# Mutating a nanobody against malonate decarboxylase acyl carrier protein

The target is malonate decarboxylase acyl carrier protein.

Target sequence: METLRYRFDGRNGARTGLDHALVGVVASGNLEVLVERVPLGGAMEIEIVTAARGFGEIWQAVLDDFAARHSLQDVRISINDVGATPAVVSLRLEQAIDVLQGADA

Starting nanobody, numbered sequentially rather than by an antibody scheme: QVQLVESGGGLVQAGGTLKLSCAASGSISSFRSLAWYRQAPGKQRELVASIRYNGETGYADSVKGRFTISKDNAENTLYLRMNSLKPEDTAVYYCKALRLAYGRLTPYWGQGTQVTVSS

In silico complex, binder last:
Amino acid sequence: METLRYRFDGRNGARTGLDHALVGVVASGNLEVLVERVPLGGAMEIEIVTAARGFGEIWQAVLDDFAARHSLQDVRISINDVGATPAVVSLRLEQAIDVLQGADA
Amino acid sequence: QVQLVESGGGLVQAGGTLKLSCAASGSISSFRSLAWYRQAPGKQRELVASIRYNGETGYADSVKGRFTISKDNAENTLYLRMNSLKPEDTAVYYCKALRLAYGRLTPYWGQGTQVTVSS
Repeated sequence: METLRYRFDGRNGARTGLDHALVGVVASGNLEVLVERVPLGGAMEIEIVTAARGFGEIWQAVLDDFAARHSLQDVRISINDVGATPAVVSLRLEQAIDVLQGADA
Repeated sequence: QVQLVESGGGLVQAGGTLKLSCAASGSISSFRSLAWYRQAPGKQRELVASIRYNGETGYADSVKGRFTISKDNAENTLYLRMNSLKPEDTAVYYCKALRLAYGRLTPYWGQGTQVTVSS
């Protein structure tokens, strides 16, 4: 079990939408994603609890791509991962953003 | 079912101090996070302060240094101590608790307590 934390400063996205979102499941090859509004001075924080060790560089790459495409601010994304592939991680992150911003869940 | 009841609001002069309480009908130690929100007339509800299960706190820039969030698990109560109050702090203050259990996310909200700061 490994815990990783990432922080992206200087975000300027709108603070509209819901106060929280939950997508995904804690199951093999999948992940659960919780998004919470949190006062972070315009930052996005991502916290990952993962069953797989040593994948920090892969997580960094996936999250850098996500952050480049979305300018969320004052959110904490909490990920509980059980061996998801990068494609599944990206899918769940996009689903979480859709739910948070009021799209149909 | 958890009920949240806010108290401690009222009318206070600018520069004054108030302490809000949010009493829970059940244990608060199991919640993922607890927070205070406020809503002034004609404005959107805004997040004021939050405290996580692990004790980490966060504050909106407009209140940082003046407000302190805390909780007492033994008393099942969330607090907001407000110092150096300003007229722009006038709002209804709401307590929120968020529970995450068994893949289900459940928010609980209080009914609110009015804080009015006169100049």

Every structure here, and every gain, loss or tie in binding, is a computational estimate rather than a measurement.

## Candidate 1: E56Q

The binder's Glu56, in CDR2, forms a salt bridge with the target's Arg5. E56Q probably impairs binding severely, and the variant has no reliable placement on the target. Glutamine keeps the size but drops the charge, suggesting that the charge is what matters.

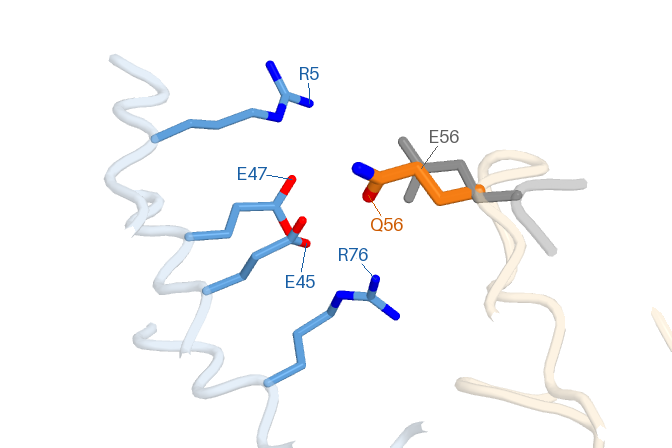
E56Q near target Arg5, Glu45, Glu47 and Arg76, with the old side chain gray, the new one orange and target residues blue. Here and below, any dashes link polar atoms that lie close in one sampled model; the discussion ignores those that don't recur across predictions.

## Candidate 2: R32E and Y53G

In CDR1, Arg32 forms salt bridges with the target's Glu36 and Glu47, hydrogen-bonds to its Ser78 and rests on its Leu34. Tyr53, in CDR2, only grazes target Glu47.

Swapped into the baseline, the pair sharply impairs predicted binding and leaves the pose uncertain. An acid facing glutamates should be repelled, though losing the tyrosine could also contribute.

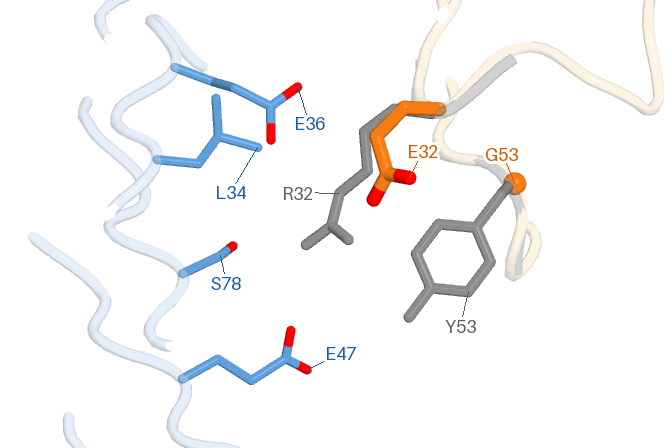
R32E and Y53G laid onto the baseline's pose, with target Leu34, Glu36, Glu47 and Ser78.

## Candidate 3: R32Y and L98N

Arg32, the partner of those glutamates, changes alongside CDR3's Leu98, which lies against the target's His20 and Glu36. The variant is modelled as a weaker binder, with no settled pose. Tyrosine cannot form salt bridges, and asparagine offers less nonpolar surface than leucine, so either could be responsible.

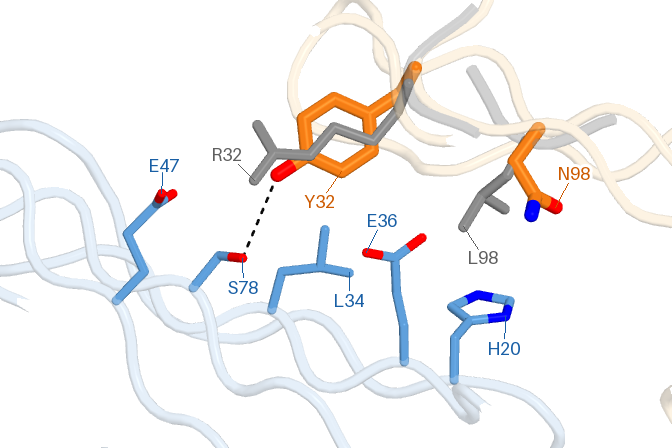
R32Y and L98N with target His20, Leu34, Glu36, Glu47 and Ser78.

## Candidate 4: L98I

Here Leu98 alone changes, beside target His20 and Glu36. L98I greatly weakens predicted binding, and no dependable complex emerges. Isoleucine is similarly hydrophobic but branches nearer the backbone, so this spot seems sensitive to shape.

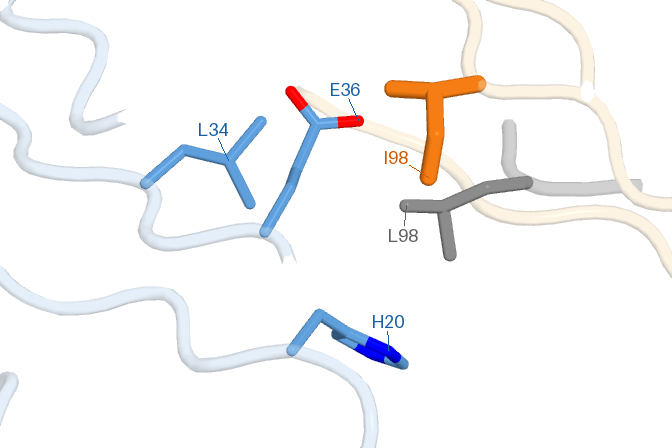
L98I with target His20, Leu34 and Glu36.

## Candidate 5: G103F

Gly103, in CDR3, brushes the target's Leu22 and Glu32. With G103F, the binder is expected to bind far less tightly, and its position is unresolved. The ring may not fit, or the loop may need a backbone conformation that favors glycine.

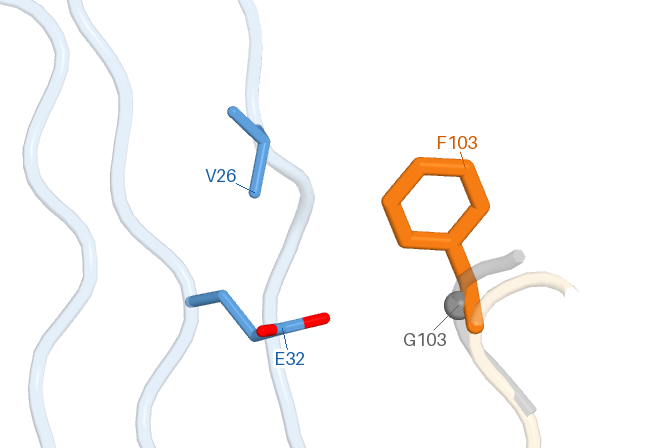
G103F with target Val26 and Glu32.

## Candidate 6: R32N and L100F

This candidate replaces Arg32, which reaches the target's Glu36 and Glu47, and CDR3's Leu100, which sits against target Leu22. The pair probably impairs binding badly, with no convincing pose. Asparagine is short and neutral, and phenylalanine may crowd the contact, but their effects cannot be separated.

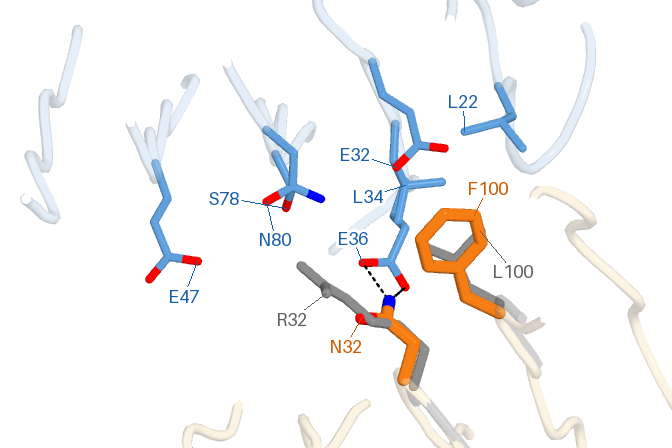
R32N and L100F with target Leu22, Glu32, Leu34, Glu36, Glu47, Ser78 and Asn80.

## Candidate 7: G103I

Gly103, at the fringe of target Leu22 and Glu32, now becomes isoleucine. In the baseline, this change causes a steep drop in predicted binding and an unreliable pose. Branched and aromatic side chains both fare poorly, consistent with a need for glycine's small size or flexibility.

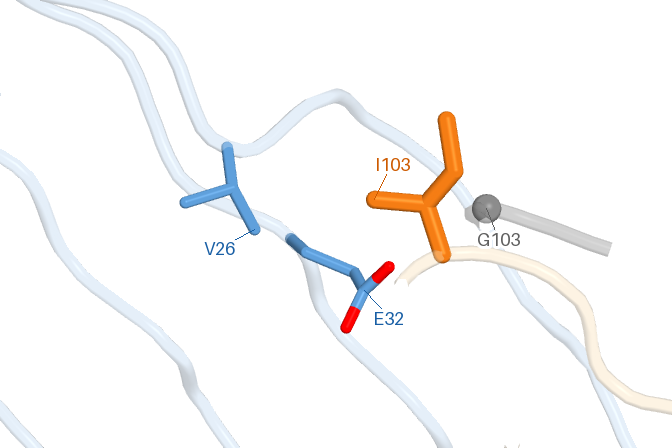
G103I with target Val26 and Glu32.

## Candidate 8: S33H and R52D

CDR1's Ser33 hydrogen-bonds to the target's Glu36. CDR2's Arg52 forms a salt bridge with target Glu47 and leans on target Arg76, despite the like charges of that residue and nearby Arg5.

The variant is modelled as a much poorer binder with no clear docking position. Aspartate might suit the target's arginines, but it would repel Glu47, and histidine may be too large for serine's place.

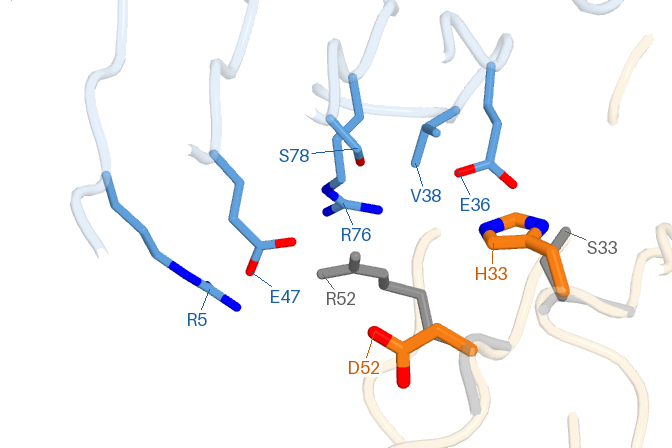
R52D and S33H laid onto the baseline's pose, with target Arg5, Glu36, Val38, Glu47, Arg76 and Ser78.

## Candidate 9: G58S and L100F

Gly58, in CDR2, skims the target's Pro39, while Leu100 meets its Leu22. These mutations weaken predicted binding heavily and leave the complex ill-defined. Both candidates carrying L100F lose ground, which casts suspicion on the ring, although it is never tested alone.

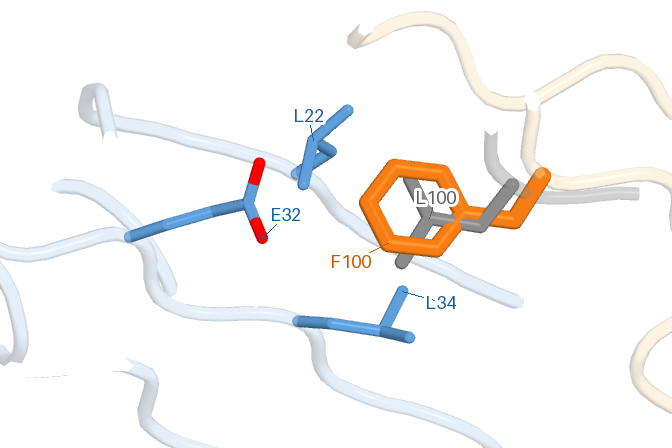
L100F with target Leu22, Glu32 and Leu34.

## Candidate 10: G58A and T106D

Gly58 makes only glancing contact with target Pro39, and CDR3's Thr106 has no consistent partner. With G58A and T106D, the binder is expected to bind more tightly, and this becomes the baseline.

Ala58 now nestles against Pro39, while Asp106 still lacks a steady contact. The binder's Glu56 also comes near the like-charged target Glu45. A methyl group meeting the proline ring is a plausible source of the gain, but neither mutation is isolated.

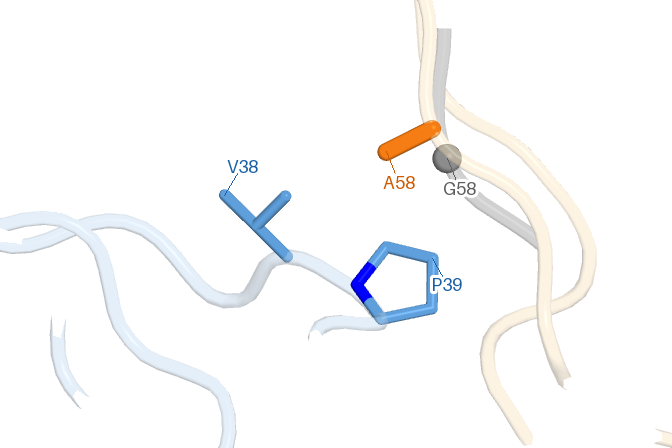
G58A with target Val38 and Pro39.

## Candidate 11: S50Y

Ser50, in CDR2, lightly touches the target's Val38 and Pro39. S50Y probably makes little difference to binding, so it is not kept.

The tyrosine hydrogen-bonds to target Glu36 and presses against it and Val38. The binder's Leu100 gains contact with target Glu32, and its Glu56 is no longer close to Glu45. However, Arg32 loses its salt bridge with Glu36, so gains and losses may cancel.

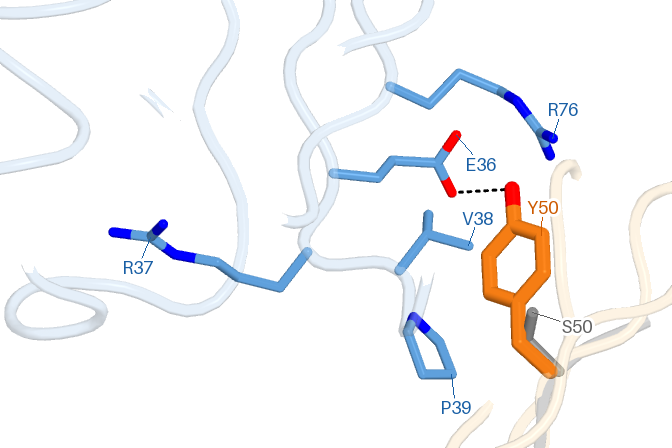
S50Y with target Glu36, Arg37, Val38, Pro39 and Arg76.

## Candidate 12: L98Y and L105R

Both leucines are in CDR3: Leu98 contacts the target's His20 and Glu36, and Leu105 covers its His20, Leu22 and Leu34. Introduced into the baseline, the mutations severely impair predicted binding, and no trustworthy pose results. Tyrosine may overfill a shape-sensitive spot, while arginine brings charge to a largely nonpolar patch.

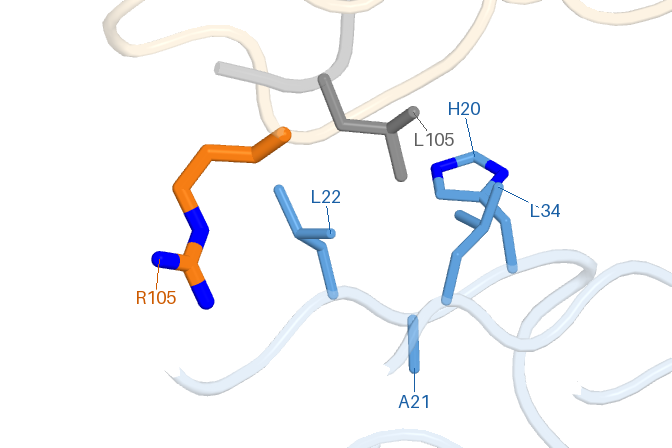
L105R laid onto the baseline's pose, with target His20, Ala21, Leu22 and Leu34.

## Candidate 13: R99D

Arg99, in CDR3, makes no lasting contact with the target. The R99D variant is modelled as a far weaker binder. Aspartate makes no lasting contact either, so the contacts do not explain the loss. The charge reversal might disturb the loop itself.

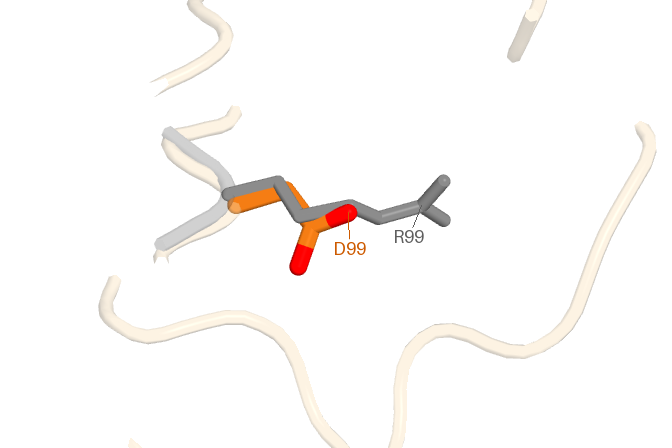
R99D, with no target residue close enough to draw.

## Candidate 14: L100V and L105A

Leu100 rests on the target's Leu22, and Leu105 spans its His20, Leu22 and Leu34. Together, L100V and L105A improve predicted binding, and both join the baseline.

Val100 now meets Leu34, while Ala105 keeps Leu22. The binder's Trp109 gains contact with target Asp19, and its Lys96 loses a hydrogen bond to target His20. Smaller nonpolar side chains may let CDR3 settle more comfortably against the target's strands.

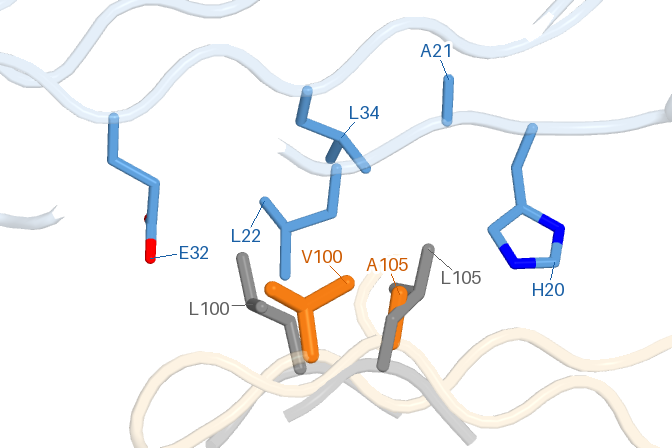
L105A and L100V with target His20, Ala21, Leu22, Glu32 and Leu34.

## Candidate 15: P107L

CDR3's Pro107 lies against the target's His20. With P107L, the binder is expected to bind more tightly, and the mutation is carried forward.

Leucine reaches both His20 and Asp19. The binder's Lys96 now contacts Asp19 and forms a salt bridge with it, as Trp109 loses its contact there. The longer side chain and freer backbone may together improve the fit around this target loop.

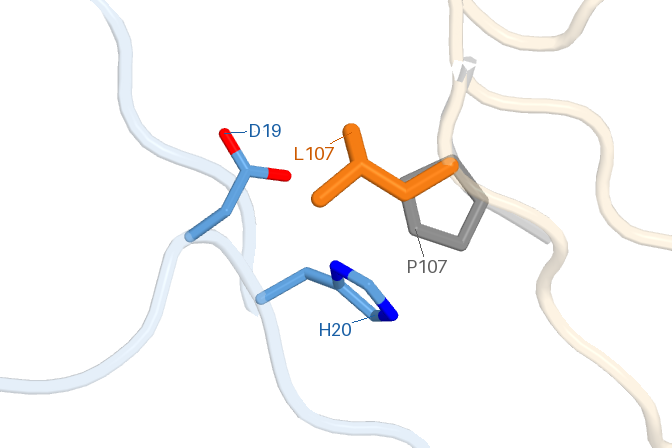
P107L with target Asp19 and His20.

## Candidate 16: Y59S and V100L

Tyr59, in CDR2, grazes the target's Pro39, and Val100 touches its Leu34. The pair probably leaves binding about the same, so the baseline stands.

Ser59 still grazes Pro39, and the restored leucine stays on Leu34. Position 100 appears to accept either aliphatic residue. That hints that L105A mattered more in candidate 14, though the accompanying mutations leave this unproven.

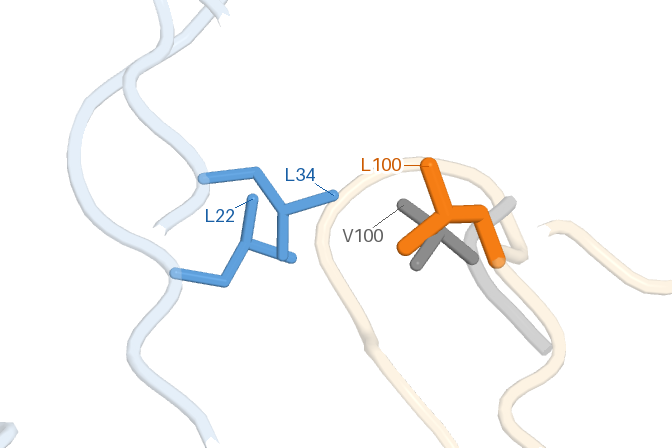
V100L with target Leu22 and Leu34.

## Candidate 17: R32K and K96N

In this baseline, Arg32 has a salt bridge with the target's Glu36, a hydrogen bond to its Ser78 and contact with its Leu34. CDR3's Lys96 pairs with target Asp19. Swapped in together, R32K and K96N sharply impair predicted binding.

Lys32 retains only Leu34, and Asn96 has no steady partner. The binder's framework Arg45 picks up a salt bridge with Asp19, apparently without compensating. Lysine seems unable to reproduce arginine's polar contacts, but losing Lys96 could matter as much.

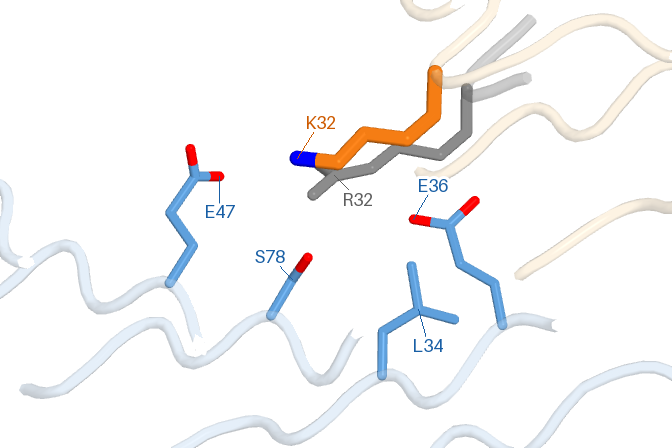
R32K with target Leu34, Glu36, Glu47 and Ser78.

## The final design

The best design is candidate 15, carrying G58A, L100V, L105A, T106D and P107L. It is predicted to bind far better than the starting nanobody, with a confidently modelled interface.

Final sequence: QVQLVESGGGLVQAGGTLKLSCAASGSISSFRSLAWYRQAPGKQRELVASIRYNGETAYADSVKGRFTISKDNAENTLYLRMNSLKPEDTAVYYCKALRVAYGRADLYWGQGTQVTVSS

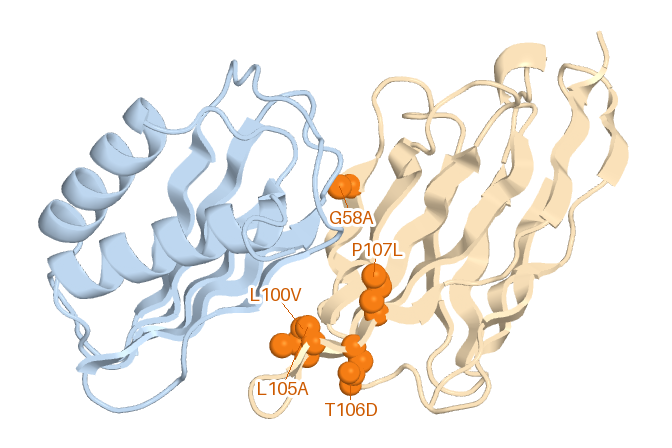
The final complex, with the target pale blue, the binder pale orange and side chains that differ from the start as orange spheres.

## What this target wants

The predictions favor matched charges: binder Arg32 and Ser33 at target Glu36, Arg52 at Glu47, Glu56 at Arg5 and Arg76, and Lys96 at Asp19. Only Glu56 is tested alone, but every candidate replacing one of these residues loses predicted binding.

Elsewhere they favor modest nonpolar side chains. Binder Leu98 and Leu107 meet target His20, valine or leucine at 100 meets Leu34, and Ala105 meets Leu22. Ala58 sits at target Pro39, while framework Leu47 covers Arg37 through Pro39.

They argue against neutralizing Glu56, putting isoleucine at 98, adding bulk at Gly103 and reversing the charge of Arg99, even though it has no steady target contact. Aromatic rings at 98 or 100 and arginine at 105 also look risky, on the weaker evidence of paired mutations.